# Editing a nanobody against a Nocardia DUF2511 protein

The target is a DUF2511 domain-containing protein from Nocardia: MASSACGGGSGPKNPAHPAPSPVPPPTSNSQAIRSENLGYLWPLTVDHGTLECRPGDQAVFIAPDGTAYALNGNASDAGVADIEPLRATGAGNDKISLGAMRTKALSLCHQHG

The starting binder is a nanobody (VHH): QVQLVESGGGLVQAGGSLRLSCAASGFTFRILLMGWYRQAPGKQRELVAAITSGGGIYYADFVKGRFTISRGNAKNTVYLQMNSLSVEDTAVYYCATDVYDERRKEEKEYWGQGTQVTVSS

Co-folded model of the target and the binder:
């Protein structure tokens, strides 16, 4: 009896949690990032953009309108614009730290080494 | 002087549990974030869990409900309860805190020395 056409041979591939968005291989030490990637740690009033690590360990956020903003002192010293106008405020008027975003951007400088 | 003192690391068998602690001292600034990062040999440092000053909590996807971050009563202490540990959790775990210096109008970042977590099969 040939009842081998049962389509349920391979189980469903439903992860328990959504996987993070895939990061394309960096060709310019950059990657897309969205607010769900950092959840409550997302530090900006825009909800997506591009992280970049430029030569000299310059951590940079590129907003949806294409404007580059500094995530660290090296980027600021290189003339990248101040990110302060984009900073989001959490409960109690505290700004949400840039630290998680900066760390992720800096990791891009080490992707191709 | 600002200090972050980590404790609770060690060797544990797979399926076991550890509780990491980080005590911050010497701060006169507002703490914006306290959290845990990890770095395994040959890998990049990655965020594990964090808690904001407003109580927002973040867990990396690989945590999958196994870890719980919490803050101590004094708010200068953060804990990471790690359950159901596997070999893939083997790493140096770092406590980090981000503070805002209102007088200098700048964000400062401080790191602990790291505590080794080793999970044997």
């Amino acid at each position: 009896m040939a009842s081998s056409a049962c389509g349920g041979g391979s189980g469903p591939k439903n992860p328990a949690h959504p996987a993070p968005s895939p990061v394309p291989p960096p060709t310019s030490n950059s990657q897309a990032i969205r607010s769900e990637n950092l959840g409550y740690l997302w530090p900006l009033t825009v909800d997506h953009g591009t992280l970049e690590c430029r030569p000299g360990d310059q951590a940079v956020f590129i907003a949806p309108d294409g404007t580059a903003y500094a995530l660290n002192g090296n980027a600021s010293d290189a003339g990248v614009a101040d990110i302060e106008p984009l900073r989001a405020t959490g409960a109690g008027n505290d700004k949400i730290s840039l630290g998680a975003m900066r760390t992720k951007a800096l990791s891009l400088c080490h992707q191709h080494g | 002087q600002v200090q972050l003192v980590e404790s609770g690391g060690g060797l544990v068998q797979a399926g076991g549990s550890l509780r990491l602690s980080c005590a911050a001292s010497g701060f006169t600034f507002r703490i914006l974030l306290m959290g845990w990062y990890r770095q395994a040999p040959g890998k990049q440092r990655e965020l594990v869990a964090a808690i904001t000053s407003g109580g927002g909590i973040y867990y990396a996807d690989f945590v999958k409900g196994r870890f719980t971050i919490s803050r101590g009563n004094a708010k200068n202490t953060v804990y990471l309860q790690m359950n159901s540990l596997s070999v893939e959790d083997t790493a140096v775990y770092y406590c980090a805190t981000d503070v805002y210096d209102e007088r200098r109008k700048e964000e400062k970042e401080y790191w602990g020395q790291g505590t080794q977590v080793t999970v044997s099969s």

The site combines helical target residues, including L38, G99, R102 and T103, with loops carrying Y40, L41, R87, A91, D94 and S97. The binder's CDR1 meets target D94, its CDR2 covers target L38 and L41, and its CDR3 forms salt bridges with target R87 and R102. Numbering is sequential along each chain and follows no antibody scheme.

All structures and outcomes here come from computation, not measurement. Each step edits the parent sequence, meaning the best design so far, and is compared with it.

## Step 1: L32D and Y58V

In silico, L32D with Y58V should sharply lower affinity. Binder L32 rests against target D94, where an aspartate would face a like charge. Valine may also be too short to replace binder Y58 on target L38 and L41. The variant has no reliable pose, so these reasons are inferred from the parent sequence, which stays.

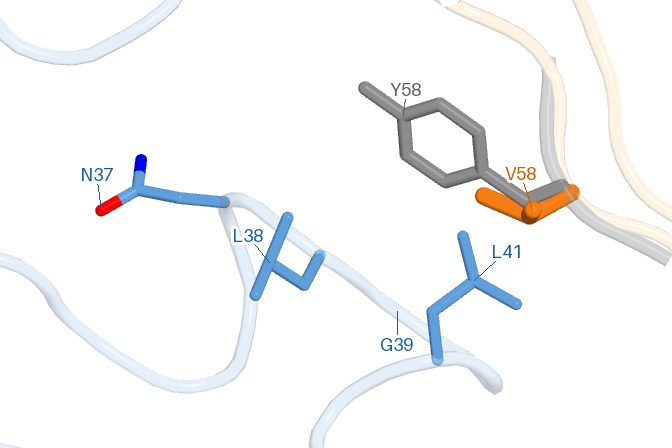
Y58V overlaid on the parent pose near target L38 and L41, with the old side chain gray, the new one orange and target residues blue. Throughout, dashed lines are the polar contacts of just the one model drawn; a bond that most other predictions lack is treated as absent in the text.

## Step 2: I57H and D98L

With I57H and D98L, predicted association deteriorates greatly. Binder I57 only grazes target Y40, but binder D98 hydrogen-bonds to target S97, which a leucine side chain cannot do. No dependable complex emerges, and both edits are dropped.

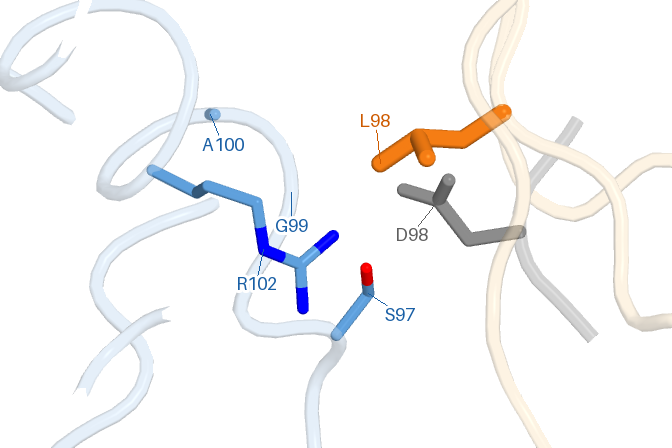
D98L beside target S97, G99, A100 and R102.

## Step 3: S53K and Y58D

There is reason to expect that S53K and Y58D make binding much weaker. Binder S53 hydrogen-bonds to target D94. Lysine suits that charge but may be too long, while Y58D would put an acid against two target leucines. The new pose is uncertain, and neither edit is kept.

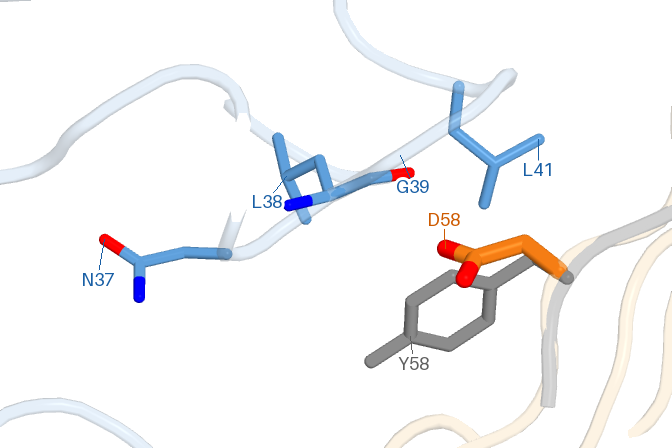
Y58D overlaid on the parent pose near target L38 and L41.

## Step 4: I57T and E109F

In silico, I57T with E109F should greatly lower affinity. Threonine shrinks a marginal side chain, and phenylalanine cannot keep binder E109's salt bridge to target R102. The variant cannot be placed reliably, and the parent sequence stands.

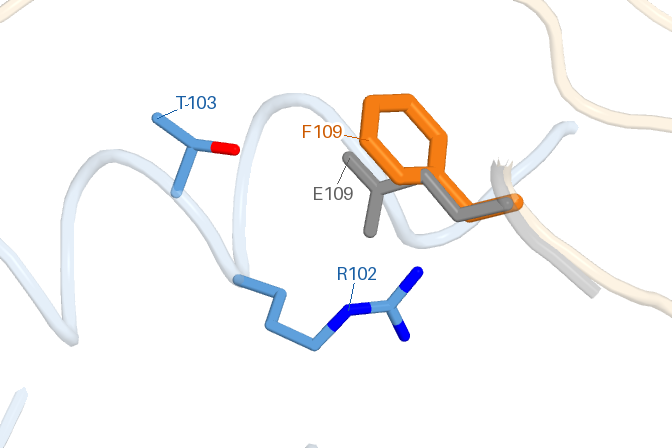
E109F overlaid on the parent pose beside target R102 and T103.

## Step 5: T52I and E107K

With T52I and E107K, modelled association deteriorates severely. Binder T52 only brushes target Y40 and L41, whereas binder E107 pairs with target R87 and hydrogen-bonds to target S97 and the L98 backbone. Lysine would probably repel that arginine. No convincing pose remains, and the pair is discarded.

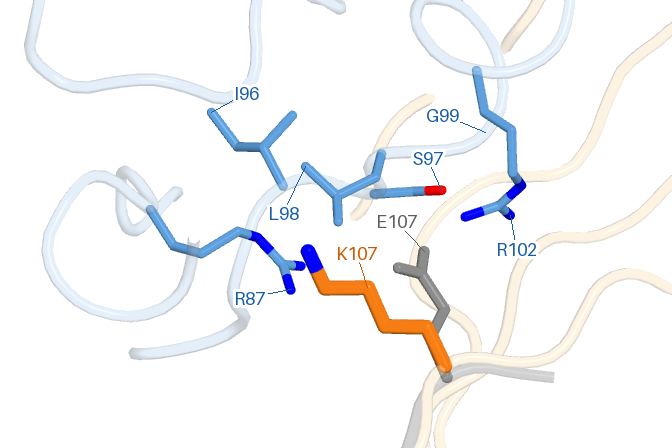
E107K overlaid on the parent pose near target R87, S97 and L98.

## Step 6: L33N and G54W

L33N and G54W are expected to make binding far weaker. Asparagine may lose binder L33's packing against target S97, and tryptophan may crowd target A91, which binder G54 just reaches. Without a trustworthy pose, both explanations are tentative. Neither edit survives.

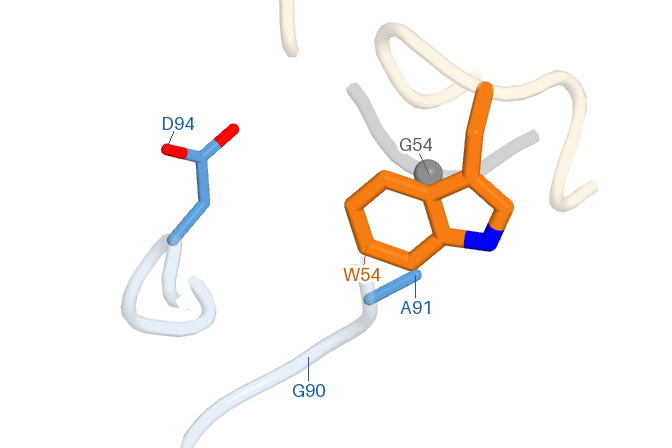
G54W overlaid on the parent pose near target G90, A91 and D94.

## Step 7: Y58M and D98E

In silico, Y58M with D98E should lower affinity steeply. Methionine stays hydrophobic and glutamate stays acidic, yet the pose becomes unreliable. Shape may matter too: a flat ring against target L38 and L41, or a short acid at target S97. The parent sequence is retained.

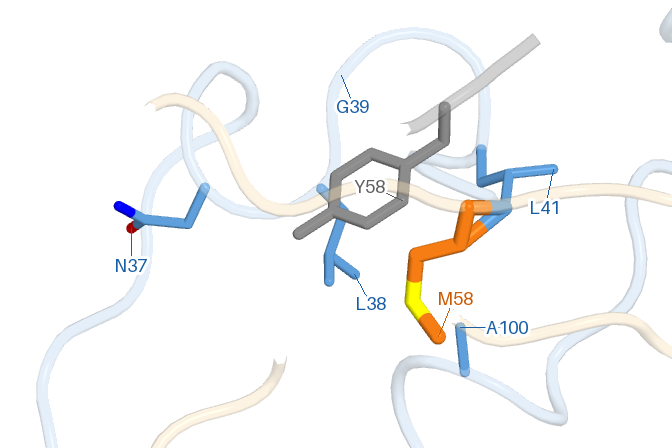
Y58M beside target N37, L38, G39 and L41.

## Step 8: D98P and E109T

With D98P and E109T, predicted association worsens greatly. CDR3 loses the two acids that engage target S97 and R102, and proline may distort its backbone. No clear binding arrangement is found, and the edits are set aside.

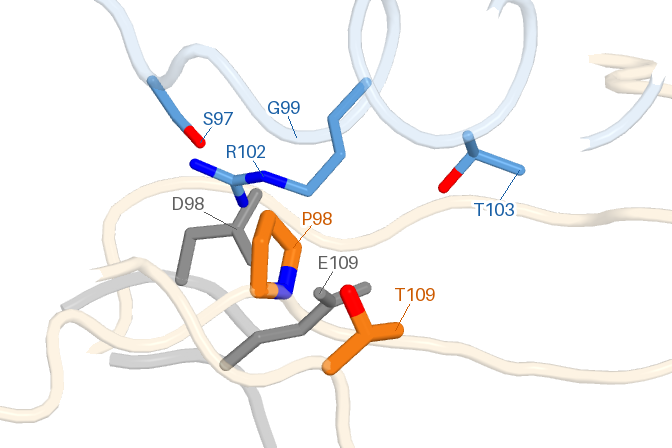
D98P and E109T near target S97, G99, R102 and T103.

## Step 9: A50S and I57Y

There is reason to expect much weaker binding from A50S and I57Y. Binder A50 touches target L41, where a hydroxyl may be unwelcome, and tyrosine adds bulk near target Y40. These modest contacts do not fully explain so large a loss. The pose is unresolved, and both edits go.

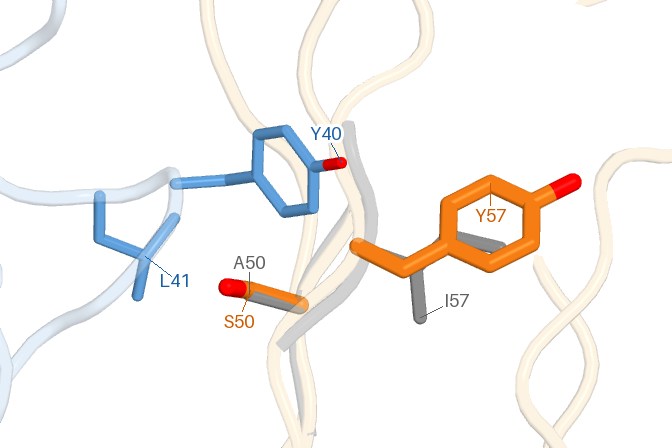
I57Y and A50S overlaid on the parent pose near target Y40 and L41.

## Step 10: L32K and I57T

In silico, L32K with I57T should sharply reduce affinity. Lysine could in principle pair with target D94, but no credible pose supports that. Leucine's packing may matter more than charge, although I57T, also present in step 4, could be responsible. The parent sequence stays.

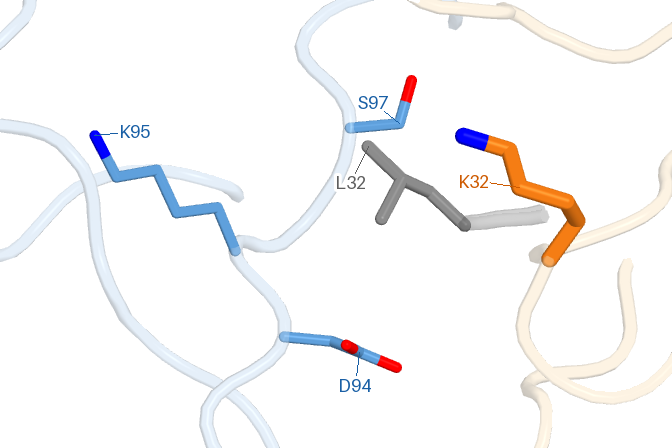
L32K overlaid on the parent pose near target D94, K95 and S97.

## Step 11: R30H and I57F

With R30H and I57F, predicted association seems to hold, although the pose shifts. Binder R30's salt bridge to target D94 becomes a hydrogen bond and packing from histidine, which may compensate. Binder F57 grazes target Y40 as isoleucine does. With no clear gain, neither edit is adopted.

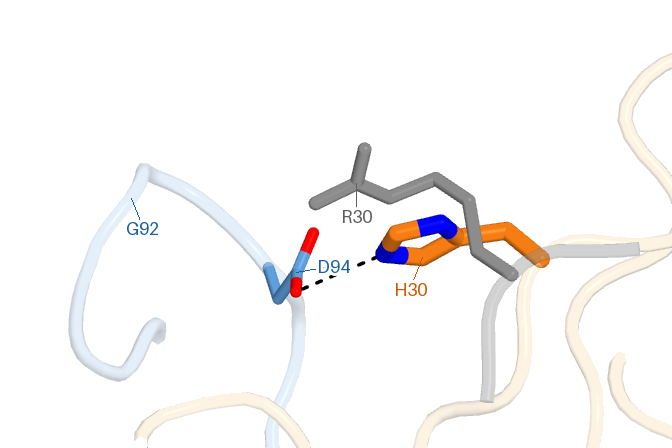
R30H beside target G92 and D94.

## Step 12: L32F and E107N

L32F and E107N are expected to make binding much weaker. Phenylalanine adds bulk against target D94, and neutral asparagine cannot form a salt bridge with target R87. The variant's placement is uncertain, and the parent sequence continues.

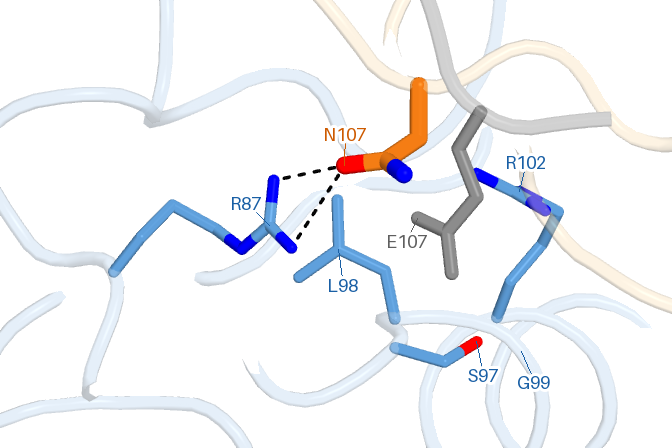
E107N near target R87, S97 and L98.

## Step 13: G56P and E109R

In silico, G56P with E109R should greatly raise affinity. Binder G56 hardly reaches target Y40, whereas proline packs against target Y40 and A91 and may stiffen CDR2. Binder R109 gives up glutamate's salt bridge to target R102, instead lying against target G99 and hydrogen-bonding to target T103. Binder Y58 also gains contact with target P20. The credit cannot be divided, and both edits enter the parent sequence.

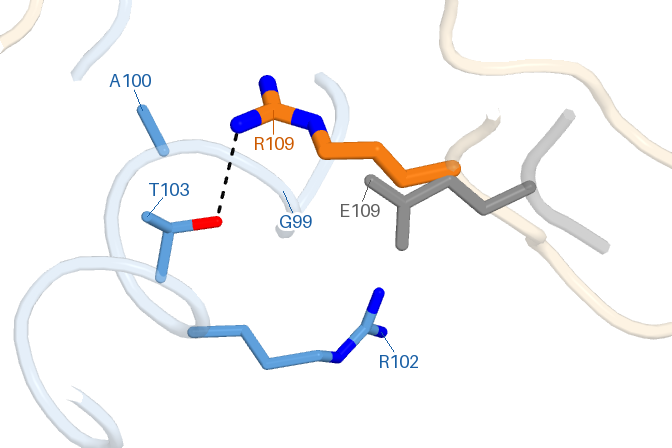
E109R beside target G99, A100, R102 and T103.

## Step 14: E107M and R109F

With E107M and R109F, modelled association deteriorates sharply. These nonpolar side chains can supply neither the salt bridge to target R87 nor the hydrogen bond to target T103, which may explain why no firm pose emerges. Both are rejected.

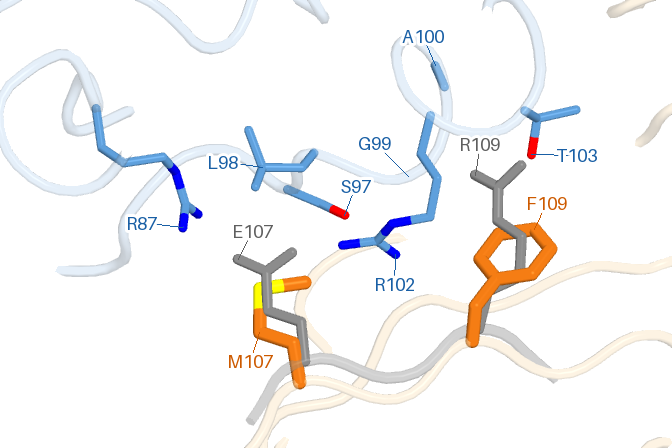
E107M and R109F overlaid on the parent pose near target R87, G99 and T103.

## Step 15: Y58F and Y100R

There is reason to expect that Y58F and Y100R make binding stronger. Binder F58 keeps a ring on target L38 and L41 but loses target P20. Binder position 100 makes no lasting contact before or after. Elsewhere, binder W111 gains a hydrogen bond to the target's G113 backbone, while binder E107 loses one to the target's L98 backbone. The contacts do not clearly explain the gain. Both edits join the parent sequence.

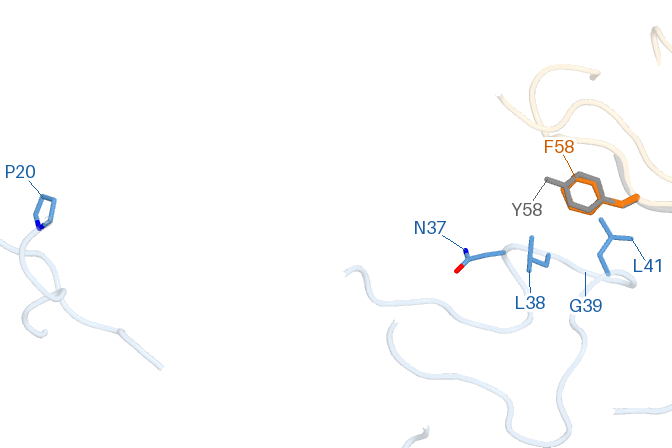
Y58F near target P20, L38 and L41.

## Step 16: I57F and R109N

In silico, I57F with R109N should greatly lower affinity. Binder R109 now hydrogen-bonds to both target T103 and the target's G99 backbone, and asparagine may fall short. I57F appears tolerated in step 11, which casts suspicion on R109N without isolating it. The pose is unreliable, and both are dropped.

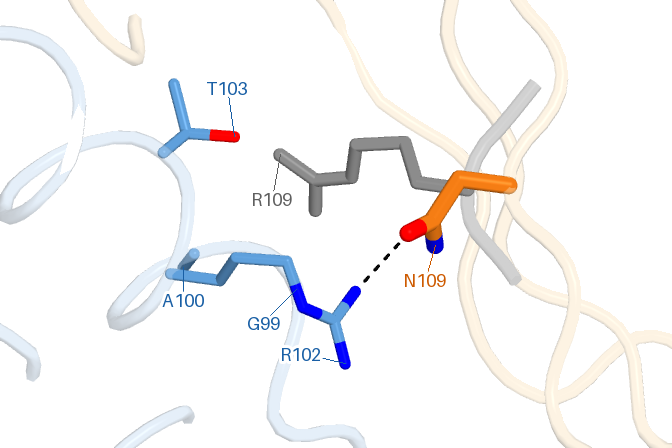
R109N beside target G99, A100, R102 and T103.

## Step 17: R30Y and R109H

With R30Y and R109H, predicted association falls off steeply. Binder Y30 hydrogen-bonds to and packs against target D94 but cannot form the salt bridge. Binder H109 only skims target G99, R102 and T103, losing arginine's hydrogen bonds. Binder Q44 and W111 also lose their bonds to the target backbone at S107 and G113. The parent sequence stands.

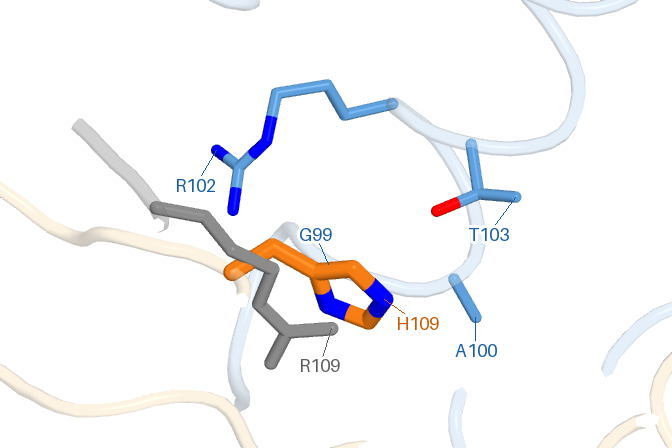
R109H beside target G99, A100, R102 and T103.

## Step 18: T52V and P56V

T52V and P56V are expected to make binding far weaker. Binder V52 and L47 gain packing on target L41, but V56 keeps only target Y40 and loses target A91. Binder R109 and W111 lose their hydrogen bonds to the target backbone, suggesting that the change spreads beyond CDR2. Neither edit is kept.

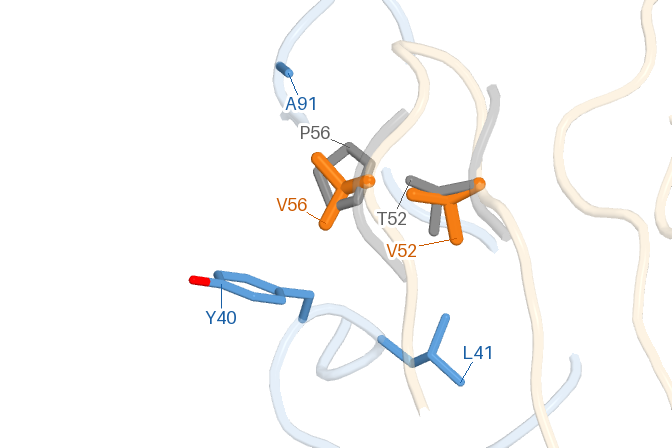
P56V and T52V near target Y40, L41 and A91.

## Step 19: L33R and F58Y

In silico, L33R with F58Y should sharply lower affinity. Binder L33 now rests on target L41, where arginine would bring charge against a hydrophobic surface. F58Y restores a tyrosine that earlier parents accommodate, so L33R is the likelier cause, though no reliable pose confirms it. Both edits are discarded.

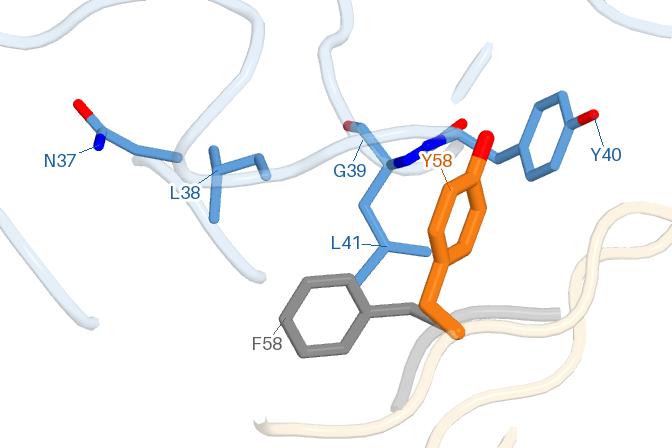
F58Y overlaid on the parent pose near target L38, Y40 and L41.

## What the target wants from a binder

The best design carries G56P, Y58F, Y100R and E109R, and is predicted to bind far better than the start, with a confidently modelled interface.

Its sequence is: QVQLVESGGGLVQAGGSLRLSCAASGFTFRILLMGWYRQAPGKQRELVAAITSGGPIFYADFVKGRFTISRGNAKNTVYLQMNSLSVEDTAVYYCATDVRDERRKEEKRYWGQGTQVTVSS

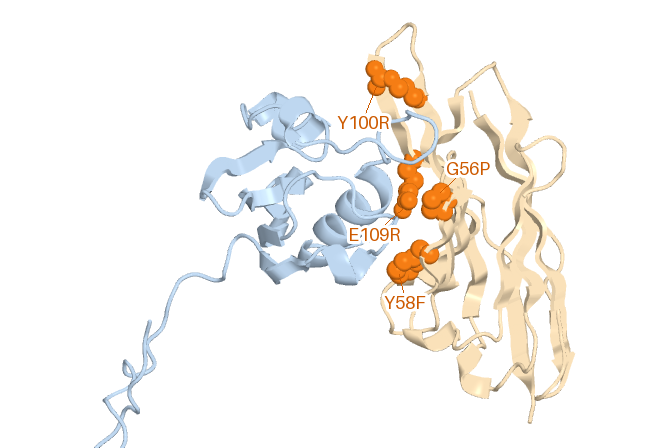
The final complex, with the target pale blue, the binder pale orange and side chains that differ from the start as orange spheres.

Because every step pairs two edits, preferences at single positions remain inferences. On the hydrophobic side of the site, the predictions favor binder P56 against target Y40 and A91, an aromatic ring at binder 58 over target L38 and L41, and nonpolar binder L33 and A50 beside target L41.

On the polar side, they favor binder R30, L32 and S53 around target D94, a short acid at binder 98 for target S97, and glutamate at binder 107 for target R87. At binder 109 they favor arginine, long enough to hydrogen-bond to both target G99 and T103. The binder's framework extends the interface through Y37, Q44 and W111.

The predictions argue against adding polarity or charge near the target's L38 and L41, removing the acids at binder 98 and 107, or shortening binder R109. They also caution against judging a contact alone, since the largest predicted gain comes in a step that gives up a salt bridge.